# A minibinder against the UmuC domain of DNA polymerase IV

A histidine on a target helix, bordered by aromatic side chains from the binder, marks this site on the UmuC domain of DNA polymerase IV from Pelotomaculum thermopropionicum. The binder is a 93-residue helical miniprotein. All structures and binding outcomes here are computed, and none is measured.

Target sequence: ILLADMNSFYASVHQAMEPRLKGKPVIVGGDPARRHGIVLAASVEAKACGVKTGMTVREAAALCPQGIFLKPRHSHYINFSARIIRIMKDFSPLVEPFSIDEAFMDVSGCGLLFGSSLEIAVKLKARIKNEVGVLCSVGVGPNKLLAKMAAGMQKPDGLTLLDFPDVPVKIWPLPVRELFGVG

Starting binder sequence: SHLENLSPEEKEFLAIAQEPARAFVRSLDVGIDRFIAYLKKNGLATEKEIEHYRKLHVSIVKKIIDHVAANDKNEYPLTPDEDDLFTILMFLR

Here is the predicted structure of the unmutated complex.
Amino acid sequence: ILLADMNSFYASVHQAMEPRLKGKPVIVGGDPARRHGIVLAASVEAKACGVKTGMTVREAAALCPQGIFLKPRHSHYINFSARIIRIMKDFSPLVEPFSIDEAFMDVSGCGLLFGSSLEIAVKLKARIKNEVGVLCSVGVGPNKLLAKMAAGMQKPDGLTLLDFPDVPVKIWPLPVRELFGVG
Amino acid sequence: SHLENLSPEEKEFLAIAQEPARAFVRSLDVGIDRFIAYLKKNGLATEKEIEHYRKLHVSIVKKIIDHVAANDKNEYPLTPDEDDLFTILMFLR
């Protein structure tokens, strides 16, 4: 099982659509003049300034005055998600969208799981980057739970493999809040 | 729009787009339930305000569904109150 998790998806979609935004701090969030103006996504450049999902847009502007602030445009995010799902279906018919920015892919039966799954993950990441223009972190595991946990371990642009023998070494030391399904 | 005139490739893409759209709507459904539960638990809203939030959620979901059904790549404009709730729901999901 692979899980592909698109990195800073909303901000990355805007950067892919408007190349002049590449390399710039892009912040997607609500209207700062309204009481619910919060950051939904921040590009890598904006995160380097200390911007985080969930802070107010006013706080983000103080941390990153040079930031480019955009409102969410969900029609574009759905379109990009569908383009990514279409690419994944070229590798396997067993593709399951989990959210707008995450999807599972079952590559079982391809022979040696580690080598075959890893080669597919590398090709998938390259196709998404080259054809769609966004980066993803890919987790590889024997089931959906471990694949999703693996994808969260190296961000951005990560590739992480977890197998059942890895659980005592890599998973048990983690803080409880980092485990899948724990707030 | 004349959906019967779509090429096989366009029909396939429209079918593919339904899946992430449904996943997105489902996350908003979870988000509104969490938001209302939080408001009730903490005494932060009247029943009238809660009903207003439920109506806004229905309107947002309808706009998303209609946008995907029309195969329309343009924006579906949200009112300012819908934008505020939408931002809260996206944060809570």
């Amino acid at each position: 099982i692979l899980l592909a998790d698109m990195n800073s998806f909303y901000a990355s979609v805007h950067q892919a659509m408007e190349p002049r935004l590449k390399g710039k701090p892009v912040i997607v969030g609500g209207d700062p003049a309204r009481r619910h103006g919060i950051v939904l996504a921040a590009s890598v450049e904006a995160k380097a300034c200390g911007v985080k999902t969930g802070m107010t847009v006013r706080e983000a502007a103080a941390l990153c005055p040079q930031g480019i602030f955009l409102k969410p445009r969900h029609s574009h995010y759905i379109n990009f998600s569908a383009r990514i799902i279409r690419i994944m279906k070229d590798f396997s018919p067993l593709v399951e969208p989990f959210s707008i920015d995450e999807a599972f892919m079952d590559v079982s039966g391809c022979g040696l799981l580690f080598g075959s799954s890893l080669e597919i993950a590398v090709k998938l990441k390259a196709r998404i980057k080259n054809e769609v223009g966004v980066l993803c972190s890919v987790g590889v595991g024997p089931n959906k739970l471990l694949a999703k946990m693996a994808a969260g371990m190296q961000k951005p642009d990560g590739l992480t493999l977890l197998d059942f023998p890895d659980v005592p070494v890599k998973i048990w030391p983690l803080p409880v809040r980092e485990l899948f399904g724990v707030g | 729009s004349h959906l019967e005139n779509l090429s096989p490739e366009e029909k396939e893409f429209l079918a593919i787009a339904q899946e992430p759209a449904r996943a997105f709507v489902r996350s908003l459904d979870v988000g509104i339930d969490r938001f209302i539960a939080y408001l009730k638990k903490n005494g932060l809203a009247t029943e009238k305000e809660i009903e207003h939030y439920r109506k806004l959620h229905v309107s947002i979901v309808k706009k998303i569904i209609d946008h995907v059904a029309a195969n329309d790549k343009n924006e579906y404009p949200l009112t300012p109150d819908e934008d505020d709730l939408f931002t809260i729901l996206m944060f809570l999901r």

Each candidate adds one mutation to the parent sequence, the best design up to that point.

## Helix 1 and the loop before helix 3

With Pro20Val, binding to the target is expected to increase greatly relative to the parent sequence. In binder helix 1, Pro20 rests against target Ser81 and Ala82. Valine keeps both and reaches target Ile78. Elsewhere, binder Glu12 gains a salt bridge to target Arg86 and binder Ile16 meets target Lys89, while contacts with target Ser99 and His36 drop away. Valine plausibly fits this largely nonpolar patch better, and it supplies the backbone amide hydrogen that proline lacks for helical hydrogen bonding. The mutation is carried forward.

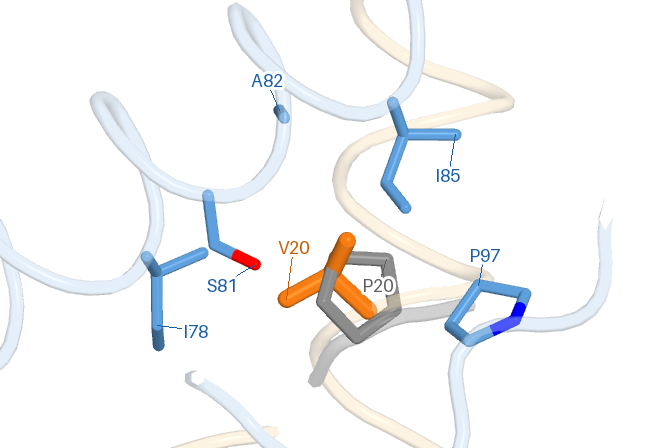
Pro20Val, with the old side chain in gray, the new one in orange, and target Ile78, Ser81, Ala82, Ile85 and Pro97 in blue. These views use one predicted model apiece and draw its polar contacts as dashes; some don't hold up in repeat predictions, and the text doesn't count them.

Assuming the binder acquires Tyr76Ile, the complex is predicted to be more stable. This loop tyrosine only grazes target His74 and Ser75, and isoleucine is just as loosely engaged, although it also brushes target Ile78. Such faint contacts do not explain the gain. This candidate becomes the parent sequence.

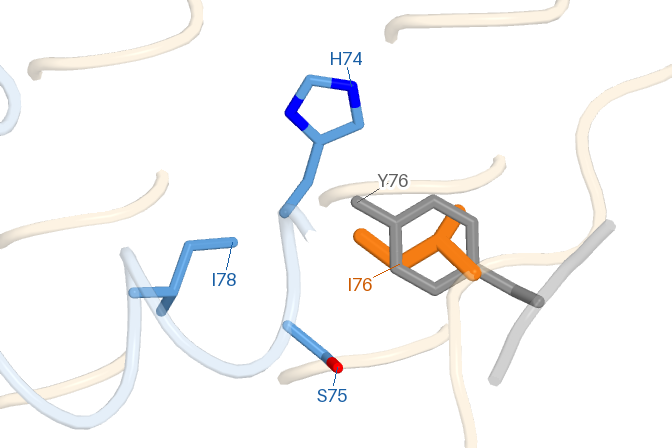
Tyr76Ile beside target His74, Ser75 and Ile78.

## The N-terminal half of helix 1

If the binder undergoes Ala17Phe, its complex is predicted to form far less readily. Ala17 lies at the edge of contact with target Ile78 and Ala82, and the variant cannot be placed on the target with confidence. A likely reading is that the space between the helices admits a methyl group but not a phenyl ring. Alanine stays.

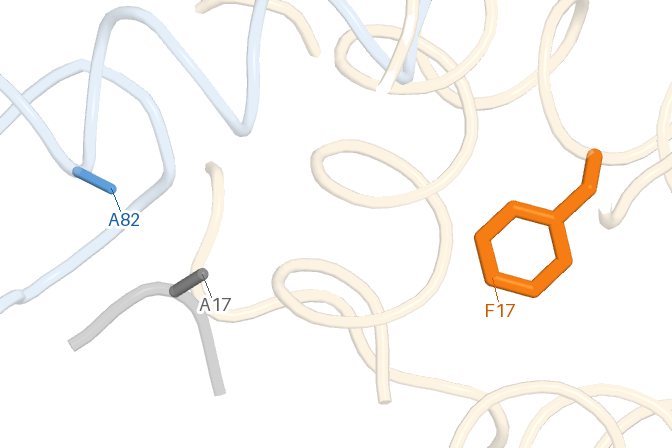
Ala17Phe near target Ala82, with the variant laid onto the earlier design's pose.

Glu9Asp against the parent sequence is a tie in predicted binding. Neither acid holds a lasting contact with the target, so shortening the side chain while keeping its charge appears to matter little. Glu9 is retained.

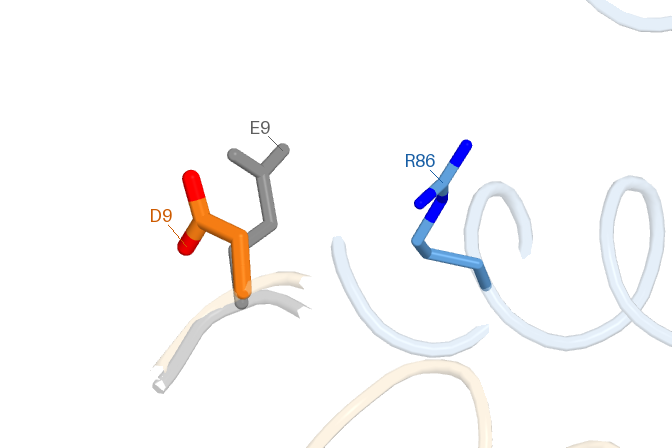
Glu9Asp, shown with target Arg86.

## Helix 3 and target His74

With Pro80Phe, binding is expected to decrease relative to the parent sequence. Pro80, early in binder helix 3, skims target Arg34, whereas phenylalanine lies against target His74. Binder Leu78 also comes into contact with target His74 and Ser75. However, binder Glu75 loses its contact with target Arg73 and its hydrogen bond to the target His74 backbone, and binder Phe24 parts from target Ile78. The new packing seems not to repay the interactions it displaces, and proline stays.

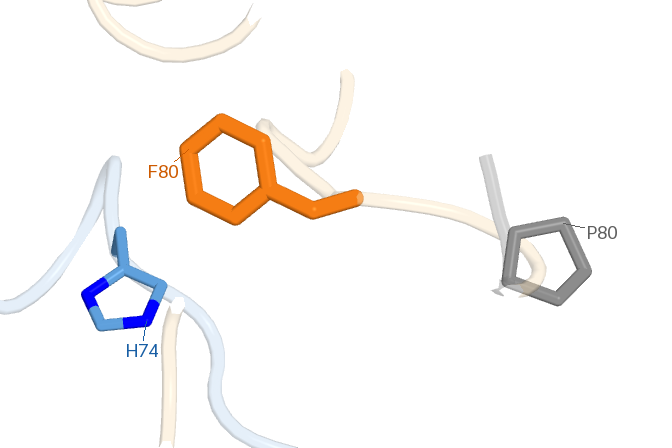
Pro80Phe beside target His74, with the old binder laid onto the new pose.

Once the binder acquires Phe86Leu, the modelled complex is more stable. Both side chains sit against target His74 from helix 3. With leucine, binder Met90 also reaches that histidine, binder Pro80 settles against target Arg34, and binder Arg93 hydrogen bonds to target Tyr10. The smaller hydrophobic residue may let the whole helix seat more closely. The mutation joins the parent sequence.

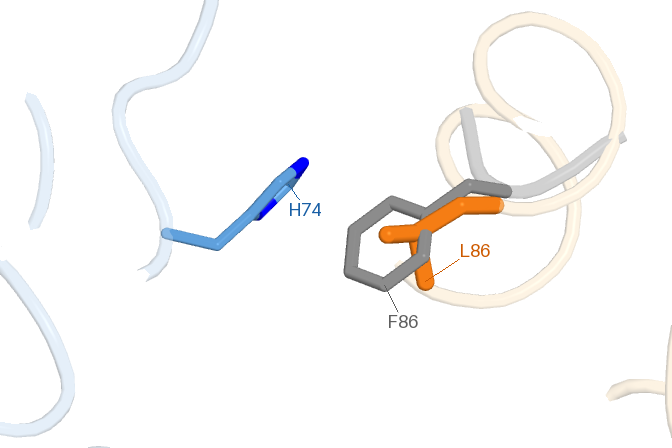
Phe86Leu against target His74.

## Helix 1 along target Ile78 to Arg86

If the binder undergoes Val20Leu, the complex is expected to form far less readily. Leucine keeps target Ser81 and Ala82 but trades target Ile78 for Ile85 and Pro97. Binder Glu19 also meets target Pro97, while binder Ala23 leaves target Phe98 and Ser99, and binder Pro80 leaves target Arg34. The longer side chain probably shifts helix 1 out of its seat, so a wider reach need not mean a better fit. Valine stays.

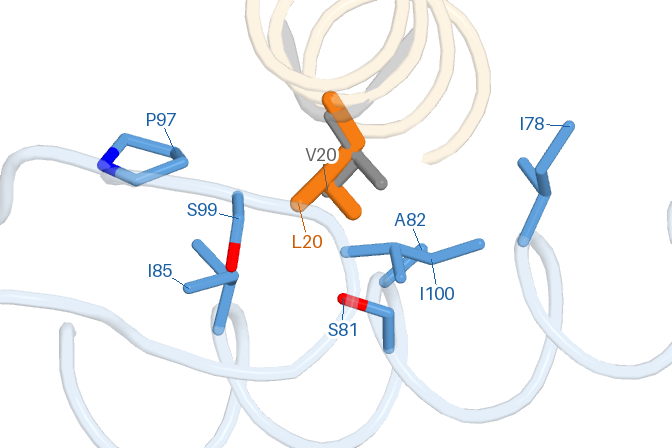
Val20Leu among target Ile78, Ser81, Ala82, Ile85, Pro97, Ser99 and Ile100.

Between Glu12Ile and the parent sequence, predicted binding is about even. Binder Glu12 lies along target Arg86 and forms a salt bridge with it, whereas isoleucine finds no regular partner. The contact between binder Pro80 and target Arg34 also lapses. The bridge appears to contribute little, as is common for ion pairs exposed to water. The mutation is not kept.

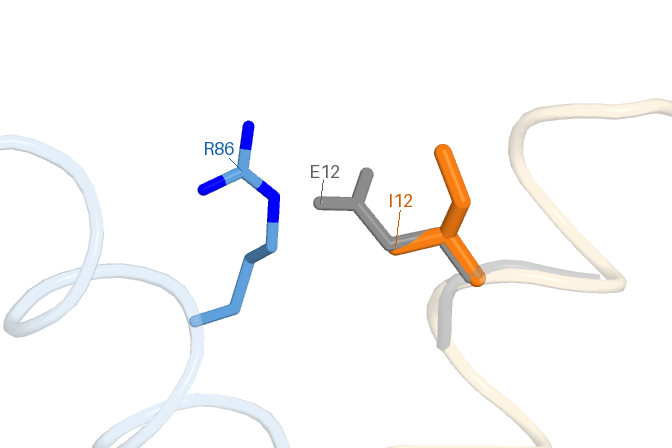
Glu12Ile near target Arg86.

For the Val20Asp candidate, binding is expected to fall far below that of the parent sequence. Aspartate stays against target Ser81 and hydrogen bonds to it, but gives up target Ile78 and Ala82. Binder Glu19 gains target Pro97, and binder Ala23 loses target Ser99. The hydrogen bond probably cannot repay the lost nonpolar packing and the cost of stripping water from a carboxylate. Valine again stays.

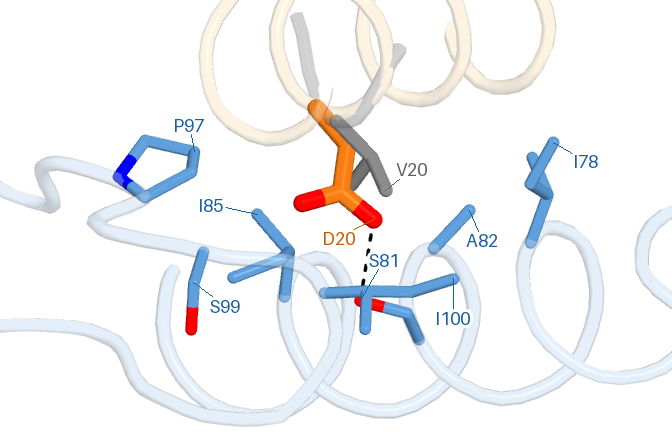
Val20Asp among target Ile78, Ser81, Ala82, Ile85, Pro97, Ser99 and Ile100.

## The loop and the C-terminal end of helix 3

Assuming the binder acquires Asn74Asp, the complex is predicted to be about as stable as before. Either loop residue only brushes target Ser75, so the added charge probably remains in solvent. The parent sequence is unchanged.

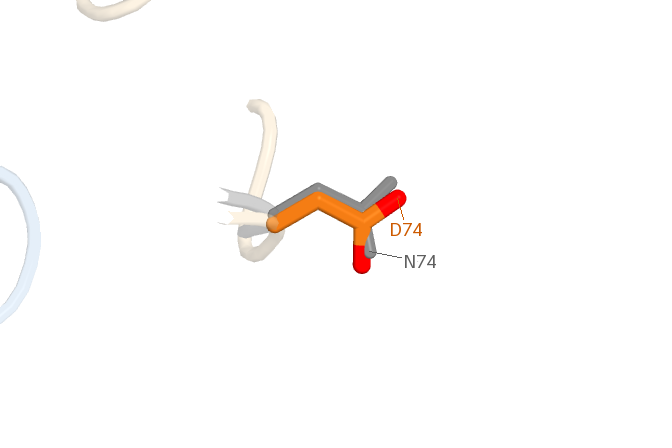
Asn74Asp, with no target residue close enough to be drawn.

If the binder undergoes Phe91Glu, the complex is expected to form about as readily. Phe91, late in helix 3, covers target Ile38, Thr53 and Gly54, and glutamate keeps Ile38 and Gly54. Its methylene groups may provide enough packing while the carboxylate stays hydrated. The mutation is not carried forward.

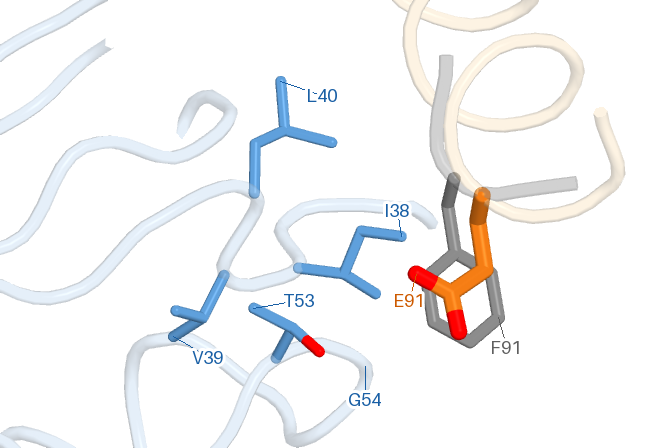
Phe91Glu beside target Ile38, Val39, Leu40, Thr53 and Gly54.

Phe91Leu against the parent sequence is also a draw in computed binding. Leucine holds target Ile38 and Gly54 and exchanges target Thr53 for Leu40, while binder Ala23 loses target Ser99. With aromatic, aliphatic and acidic residues faring alike, this position seems undemanding despite its contacts. Phe91 remains.

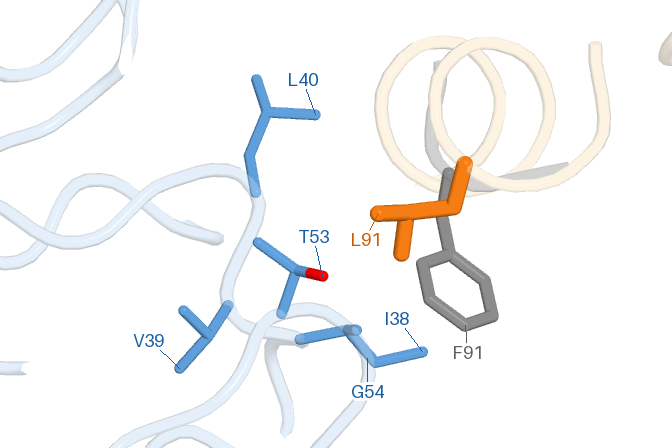
Phe91Leu beside target Ile38, Val39, Leu40, Thr53 and Gly54.

With Ile76Ser, binding is expected to stay level with the parent sequence. Isoleucine now grazes target His74 and Ile78, while serine grazes target His74 and Ser75. Binder Phe24 and Ile64 gain target His74, binder Glu19 swaps its salt bridge to target Lys89 for contact with target Pro97, and binder Ala23 leaves target Phe98 and Ser99. Since a small polar residue serves about as well, the earlier gain may owe more to removing tyrosine than to adding isoleucine. Ile76 is kept.

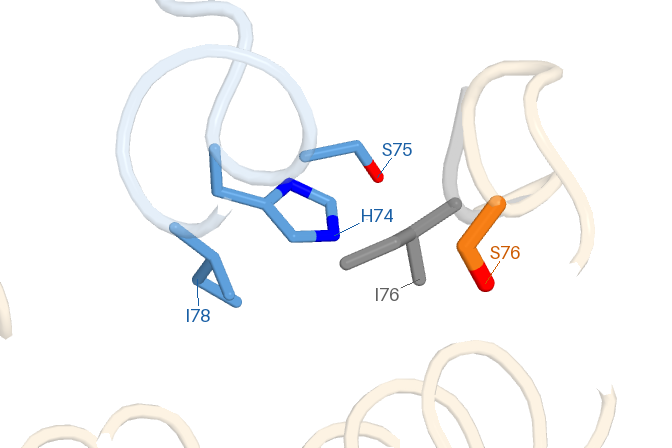
Ile76Ser near target His74, Ser75 and Ile78.

## Helix 1 opposite target Arg86

Should the binder acquire Glu12Lys, the modelled complex is about as stable as before. The salt bridge to target Arg86 disappears and lysine makes no persistent contact, while binder Phe13 picks up that arginine. The flexible lysine can presumably turn away from the like charge. Glu12 stays.

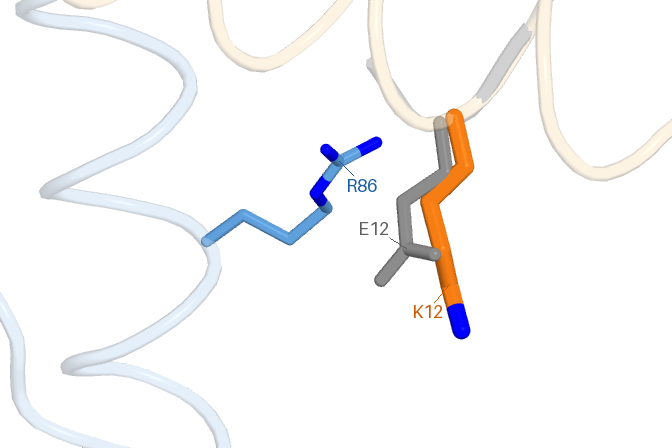
Glu12Lys near target Arg86.

If the binder undergoes Glu12Trp, the complex is predicted to form about as readily. Tryptophan leans on target Arg86 without the salt bridge, and binder Pro80 loses target Arg34. Neither charge nor bulk appears to count for much at binder position 12, and the parent sequence stands.

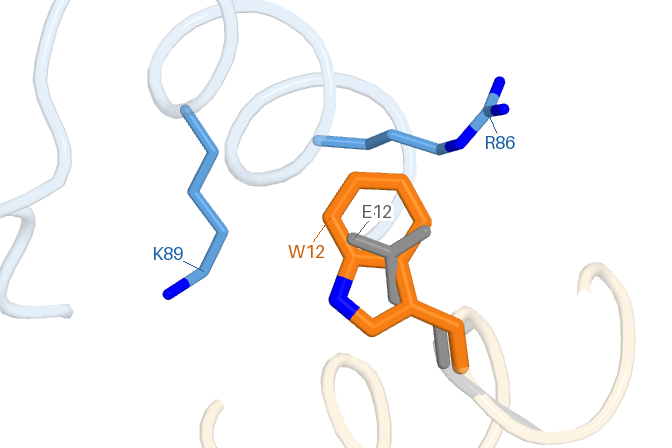
Glu12Trp beside target Arg86 and Lys89.

## The whole interface

The best design carries Pro20Val, Tyr76Ile and Phe86Leu. It is predicted to bind far better than the starting binder, and its interface is modelled with confidence.

Final binder sequence: SHLENLSPEEKEFLAIAQEVARAFVRSLDVGIDRFIAYLKKNGLATEKEIEHYRKLHVSIVKKIIDHVAANDKNEIPLTPDEDDLLTILMFLR

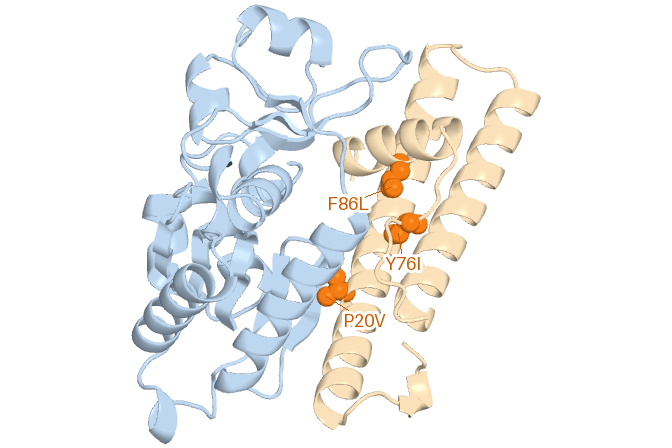
The final complex, with the target in pale blue, the binder in pale orange, and the side chains that differ from the start as orange spheres.

The predictions favor a closely fitted nonpolar face on binder helix 1, where Phe13, Ile16 and Val20 follow the target helix from Ile78 to Lys89. Of the residues tried, valine suits position 20 best, and position 17 appears to need a small side chain such as alanine. On binder helix 3, they favor leucine over phenylalanine at 86, against target His74, and proline over phenylalanine at 80. Binder Asp81 and Asp84 pair with target Arg34, and binder Thr87 and Met90 cover the patch around target Leu40, although no candidate tests those residues.

Binder positions 9, 12, 74 and 91 tolerate the substitutions tried, and position 76 does as well with serine as with the isoleucine that improves on tyrosine. The predictions argue most strongly against a bulky ring at 17 and against proline, a longer side chain or a negative charge at 20.